Nanobody recognition of a PAAR domain-containing protein

The nanobody covers a patch of strands and loops on its target, a PAAR domain-containing protein, where small and aliphatic side chains lie among polar and basic ones. All structures and binding outcomes here are computed predictions, and none comes from an assay.

Target sequence: MSRPYITIGSPTTGGGKVITANRRFLINGKAIACVGDKATCPTHKTVATIIAGDNHMLVMGKAAAQHNSPLSCGCKCIADQSLTVGNN

Starting nanobody sequence: QVQLQESGGGLVQAGGSLRLSCAGSGRTLRDYTMAWFRQAPGKEREFVSSIIVGNGITVYRDSVKGRFTIARDNAANAVYLQMNSLKPEDTAVYYCAAIDPYNYEFYWGQGTQVTVSS

This is the structural model for those sequences.
């Protein structure tokens, strides 16, 4: 449960970026992204949805996305920060 | 390792309904995110719907929202995809997948054919 979380603007393996997030929970001033949030994907020419995350970290009832969280297009989210819950 | 068996595919006319089932064995599905993907001939496999089995949170591809419903049955160790108002563009092989909550590896079923005639 210590994998880094995903925030708005985080890159993807498809060369895209996370474009939606939950504004009520910030990490380093950026909103945390959750299952159901969207990312652009230039590789697949689509807007994809985050489909899995940390089932034990719920933000407004949605699971927080983590490094390697899969996107609906087949790409993965990339954490661009190392911050995790629990201050490591 | 979890093993998945899909069933419920078939031929249906446009506007009709089908219910797909994905039964798990070897492991309980309750720790997984379960997903349906589909692949039409000549196209990449595409996401349809998912459910976080432990808490029931669902995600749908936009083109199926309001027509398809994913549901869990923990007693049967299974998930279902209820497909209503089917269209010819829904024609595909439908695959069930289990997504590991720790390493995000995908474990795939073998697929079930859905054919929607106009």
């Amino acid at each position: 449960m210590s994998r880094p979380y995903i925030t708005i603007g985080s890159p993807t393996t498809g060369g895209g970026k996370v474009i939606t997030a939950n504004r009520r929970f910030l990490i380093n001033g950026k909103a945390i992204a959750c299952v159901g949030d969207k990312a652009t994907c230039p590789t697949h020419k689509t807007v994809a949805t985050i489909i899995a995350g940390d089932n034990h970290m719920l933000v407004m009832g949605k699971a927080a996305a983590q490094h390697n969280s899969p996107l609906s297009c087949g790409c993965k989210c990339i954490a661009d920060q190392s911050l995790t819950v629990g201050n490591n | 390792q979890v093993q998945l068996q899909e069933s419920g595919g078939g031929l249906v006319q446009a506007g009709g309904s089908l219910r797909l089932s994905c039964a798990g064995s070897g492991r309980t599905l309750r720790d997984y995110t379960m997903a349906w993907f589909r692949q039409a001939p000549g196209k990449e496999r595409e996401f349809v719907s998912s459910i976080i089995v432990g808490n029931g949170i669902t995600v749908y591809r936009d083109s199926v929202k309001g027509r398809f419903t994913i549901a869990r049955d923990n007693a049967a160790n299974a998930v279902y995809l209820q497909m209503n108002s089917l269209k010819p563009e829904d024609t595909a092989v439908y695959y069930c997948a289990a997504i590991d909550p720790y390493n995000y590896e995908f474990y795939w079923g073998q697929g079930t054919q859905v054919t929607v005639s106009s």

Numbering is sequential along each chain and follows no antibody scheme. All mutations are in the binder, whose variable loops are CDR1, CDR2 and CDR3. Each mutant is made from and compared with the current lead, initially the starting nanobody.

1. The T33I+Y104K mutations severely compromise predicted affinity. In the lead, CDR1 Thr33 rests on target Ala52, while CDR3 Tyr104 lies against target Arg3, Ala52, Gly53, Asn68, Ser69 and Pro70 and hydrogen-bonds to Gln66 and the Gly53 backbone. The mutant cannot be placed reliably. Lysine probably replaces the ring poorly beside a positive arginine, though Ile33 may contribute.

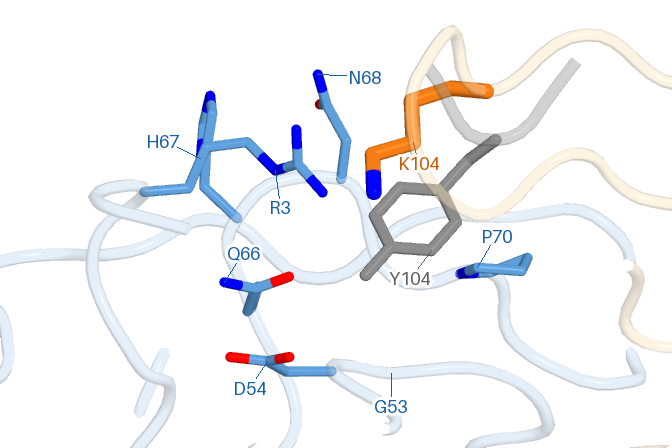
Y104K is overlaid on the earlier pose, with the old side chain gray, the new one orange and target residues, including Arg3, Gly53 and Gln66, blue. Each close-up shows one of several predicted models, with close polar atoms joined by dashes; the description keeps to bonds found in a majority of the models.

2. S50V+Y104S+F106V versus the current lead: predicted to be far weaker. CDR2 Ser50 originally grazes target Ile51, and CDR3 Phe106 joins Tyr104 against target Pro70. No dependable pose emerges, plausibly because removing both rings strips away much of the packing surface.

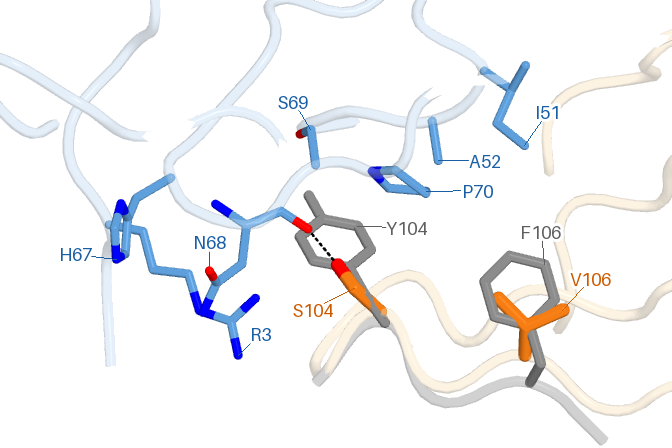
Y104S and F106V are shown with target Arg3, Ile51 and Pro70.

3. The T33V+V59D mutant shows much poorer modelled binding. Position 33 loses its hydroxyl beside target Ala52, and CDR2 Val59, which leans on target Thr49, becomes charged. The new arrangement is uncertain, but the cost of removing water from a carboxylate could explain the loss.

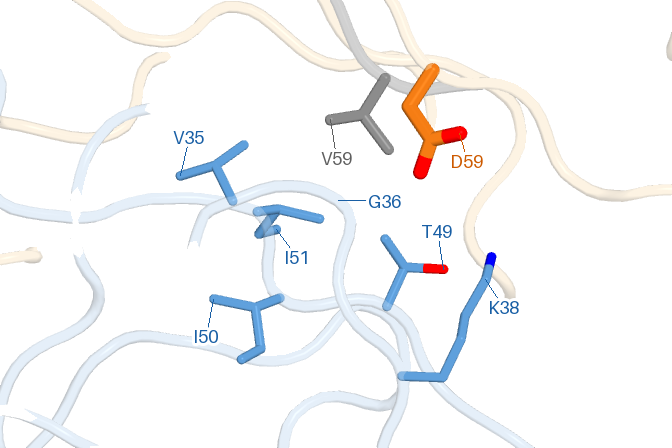
V59D is shown with target Lys38, Thr49 and Ile51.

4. The D31S+F106M mutations sharply reduce predicted affinity. CDR1 Asp31 only brushes target Asn55, whereas binder Phe106 lies against target Pro70. Aromatic rings pair well with proline, so flexible methionine may be a poor substitute, although the mutant gives no trustworthy pose to check.

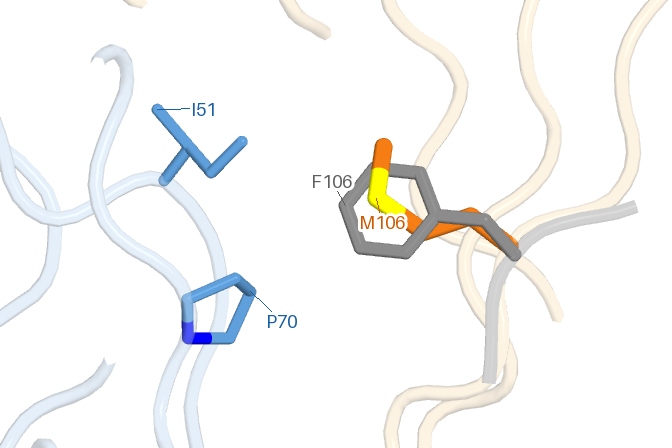
F106M is shown with target Ile51 and Pro70.

5. P101N+Y102R+N103D versus the current lead: predicted to be stronger. In CDR3, Pro101 and Asn103 make no lasting target contact; Asn101 now grazes target Gly53 and Asn55, and Asp103 grazes target Arg3. Arg102 keeps the backbone hydrogen bond that Tyr102 makes to target Arg3. Charge attraction from Asp103 or release of the proline's backbone constraint may help. All three mutations are carried forward.

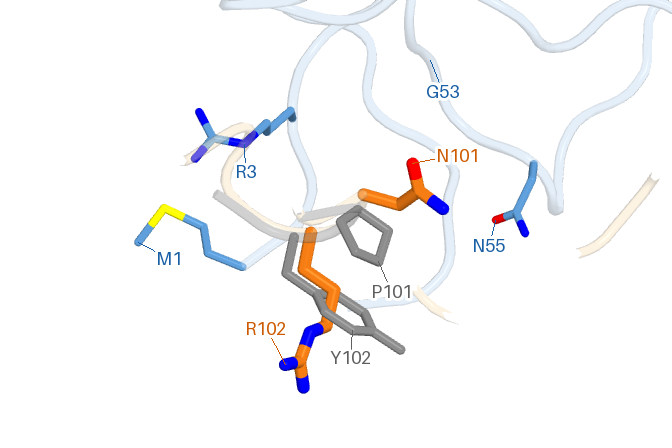
Y102R and P101N are shown with target Arg3, Gly53 and Asn55.

6. The N101E+D103L mutant shows far poorer predicted binding. It alters the light CDR3 contacts with target Gly53, Asn55 and Arg3, and has no convincing pose. Leucine may forfeit an attraction to the arginine, while glutamate may be too long or too charged for its site.

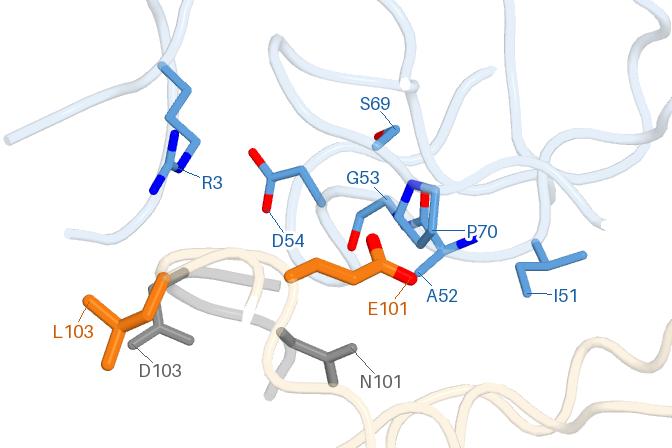
N101E+D103L is overlaid on the earlier pose beside target Arg3, Gly53 and Asp54.

7. The T33S+I99A mutations greatly weaken computed affinity. Ser33 still meets target Ala52, but shortening CDR3 Ile99 removes its contacts with target Ile51 and Pro70, and the pose shifts. The lost hydrophobic packing is the likelier cause.

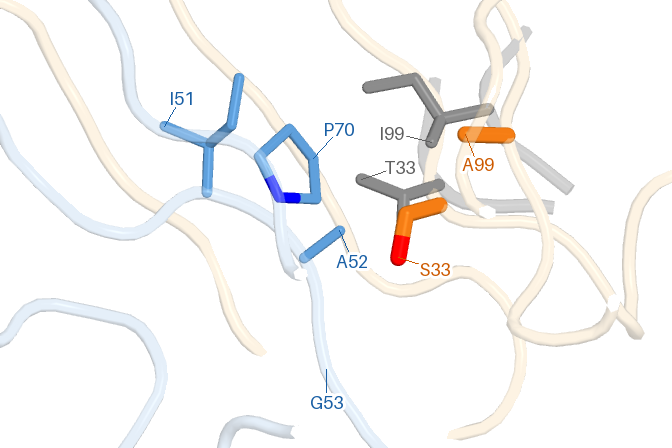
T33S+I99A is shown with target Ile51, Ala52 and Pro70.

8. G54S+Y104D versus the current lead: far weaker in prediction. CDR2 Gly54 only skims target Asn55, while binder Tyr104 covers a broad patch and hydrogen-bonds to target Gln66. The mutant's placement is unresolved; aspartate is presumably too short to do the ring's work, even with target Arg3 nearby.

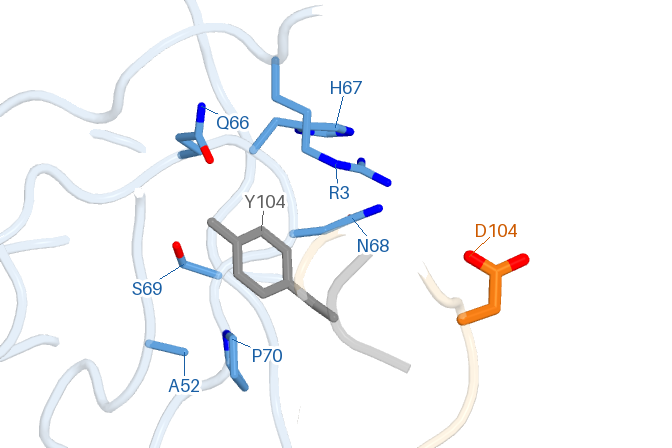
Y104D is overlaid on the earlier pose beside target Arg3, Gln66 and Pro70.

9. The T33R+S50A mutant is expected to bind much more poorly. Binder Thr33 and Ser50 sit by target Ala52 and Ile51, respectively, and their replacement leaves no reliable pose. A long, charged arginine may crowd this nonpolar spot, though losing the serine hydroxyl could also matter.

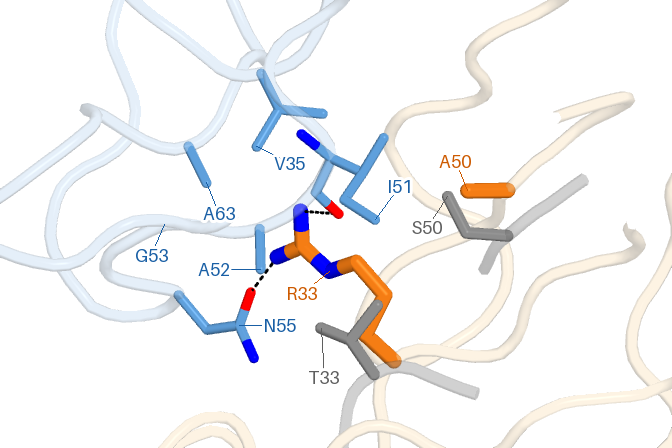
T33R+S50A is shown with target Ile51 and Ala52.

10. The N55S+Y104L mutations badly compromise predicted affinity. The binder's Asn55, in CDR2, lightly touches target Asn55 and Leu58 in the lead. The mutant's geometry is uncertain, but leucine lacks the flat ring and hydroxyl of Tyr104, suggesting that hydrophobicity alone is insufficient there.

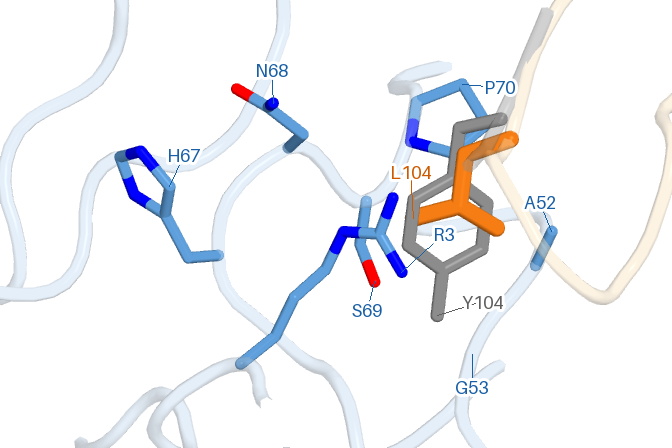
Y104L is shown with target Arg3, Asn68 and Pro70.

11. I99E+R102E versus the current lead: computed to be far weaker. Binder Ile99 covers target Ile51 and Pro70, whereas Arg102 bonds to target Arg3 through its backbone. With no dependable new pose, the likeliest explanation is a charge forced against nonpolar surface at position 99.

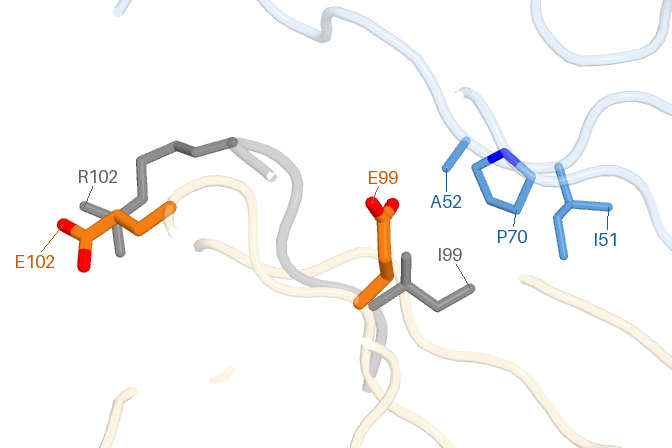
I99E+R102E is overlaid on the earlier pose beside target Ile51, Ala52 and Pro70.

12. The I57F+N101A mutant shows essentially unchanged predicted binding. In CDR2, Phe57 keeps isoleucine's contact with target Lys62 and adds target Val35 and Gly36. Ala101 makes only glancing contacts, and binder Ile52 loses its packing against target Asn55. Gains and losses may cancel, and neither mutation is kept.

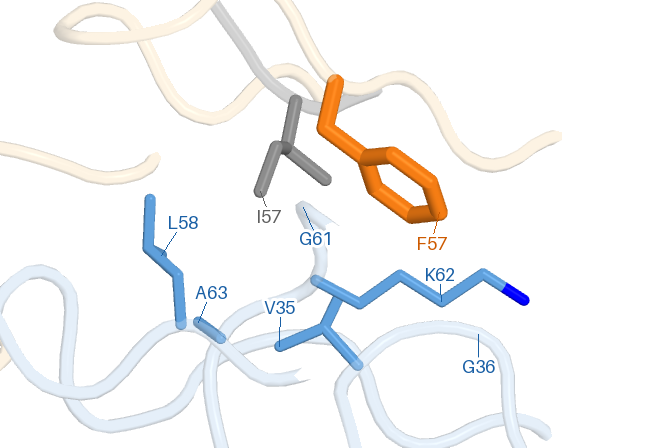
I57F is shown with target Val35, Gly36 and Lys62.

13. The D103S+Y104I mutations steeply lower modelled affinity. They remove both the negative charge near target Arg3 and the tyrosine that bonds to target Gln66, leaving no credible pose. Branched isoleucine probably fits the ring's site poorly.

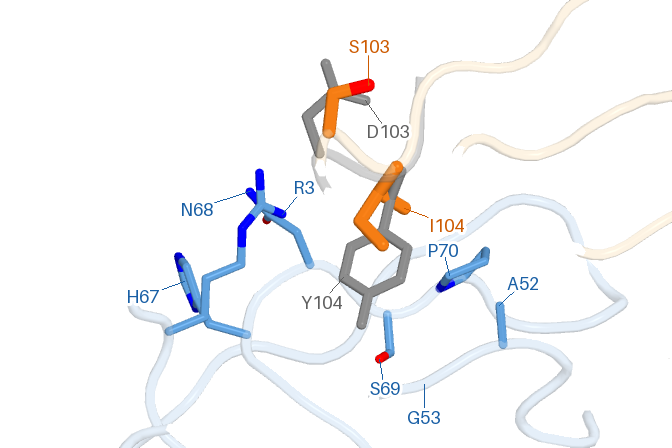
D103S+Y104I is shown with target Arg3, Gly53 and Pro70.

14. I52V+I57Y versus the current lead: predicted to be stronger. In CDR2, Val52 retains target Val35 but gives up target Asn55, while Tyr57 reaches target Val35 and Gly36 as well as Lys62. Binder Asn55 gains a hydrogen bond to the target Gly61 backbone, and binder Asn101 settles against target Asn55. Since Phe57 makes similar contacts without a net gain, these neighbouring adjustments may matter. This mutant becomes the lead.

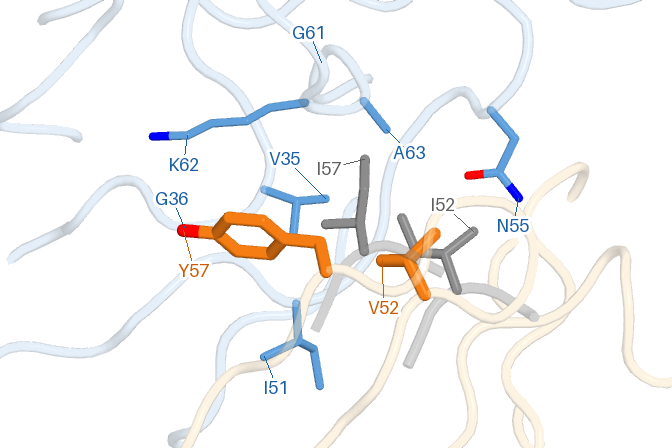
I52V+I57Y is shown with target Val35, Gly36, Asn55 and Lys62.

15. The T28V+V52T mutant shows better predicted binding. CDR1 position 28 has no persistent target contact before or after, and Thr52 trades valine's packing against target Val35 for light touches on target Val35 and Asn55. The contacts do not explain the gain. Both mutations are carried forward.

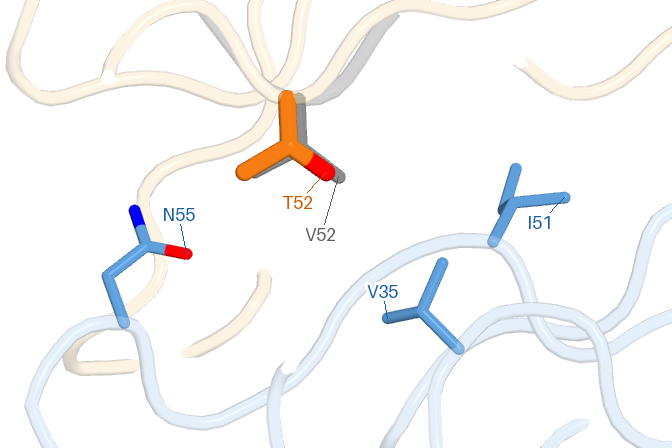
V52T is shown with target Val35, Ile51 and Asn55.

16. The S50G+D103S+F106G mutations severely compromise expected affinity. Gly50 loses touch with target Ile51 and Gly106 with target Pro70, while Ser103 still grazes target Arg3. Binder Val59 also comes off target Thr49. A new backbone hydrogen bond from binder Tyr104 to target Lys76 apparently cannot offset the lost packing.

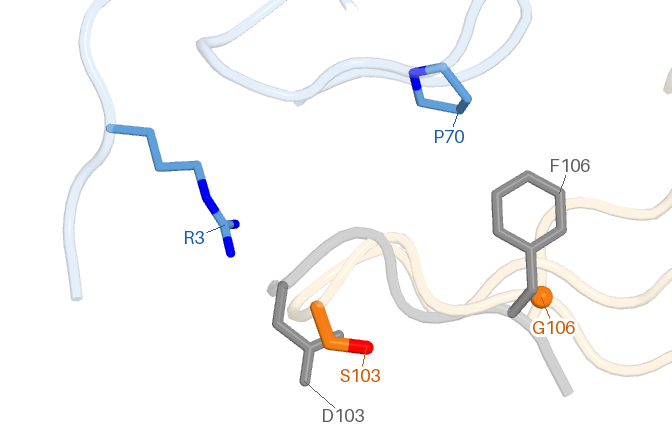
D103S and F106G are shown with target Arg3 and Pro70.

17. Y57E+N101P versus the current lead: predicted to be weaker. Glu57 keeps contact with target Val35 and Lys62 and adds a salt bridge to the lysine. Pro101, however, lacks Asn101's hydrogen bond to the target Gly53 backbone and its packing against target Asn55, and binder Ile99 leaves target Ile51. These losses probably outweigh the ion pair.

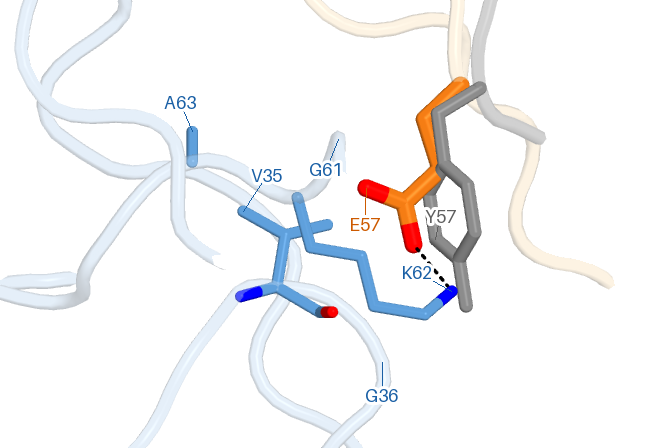
Y57E is shown with target Val35 and Lys62.

The best design is mutant 15, which carries T28V+I52T+I57Y+P101N+Y102R+N103D and is predicted to bind far better than the starting nanobody, through a confidently modelled interface.

Final sequence: QVQLQESGGGLVQAGGSLRLSCAGSGRVLRDYTMAWFRQAPGKEREFVSSITVGNGYTVYRDSVKGRFTIARDNAANAVYLQMNSLKPEDTAVYYCAAIDNRDYEFYWGQGTQVTVSS

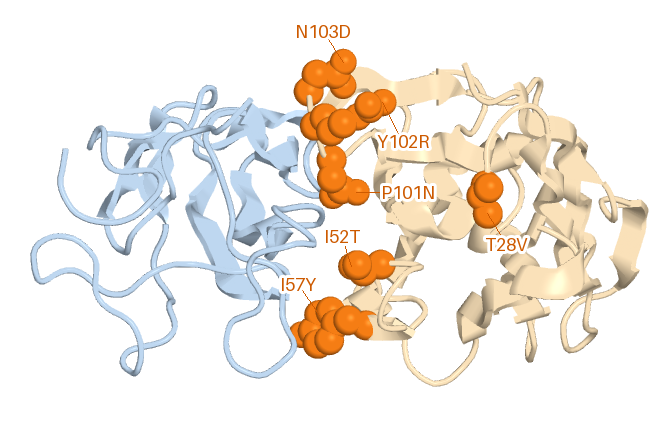
The final complex shows the target in pale blue and the binder in pale orange, with side chains that differ from the start as orange spheres.

The predictions favor a CDR3 built around Tyr104, whose ring packs broadly and which hydrogen-bonds to target Gly53 and Gln66. Beside it, they favor aliphatic Ile99 over target Ile51 and Pro70, aromatic Phe106 on the same proline, and a polar Asn101-Arg102-Asp103 segment facing target Gly53, Asn55 and Arg3.

Elsewhere, the favored binder places Tyr57 against target Val35 and Lys62, bonds its Asn55 to target Gly61, and has compact side chains at positions 33, 52 and 59. Framework Phe47 covers target Ile51 and Ser72 but is untested. The predictions disfavor removing the rings at 104 and 106, shrinking or charging position 99, adding charge at 33 or 59, and restoring proline at 101. Because every mutant combines mutations, each of these single-position preferences remains an inference.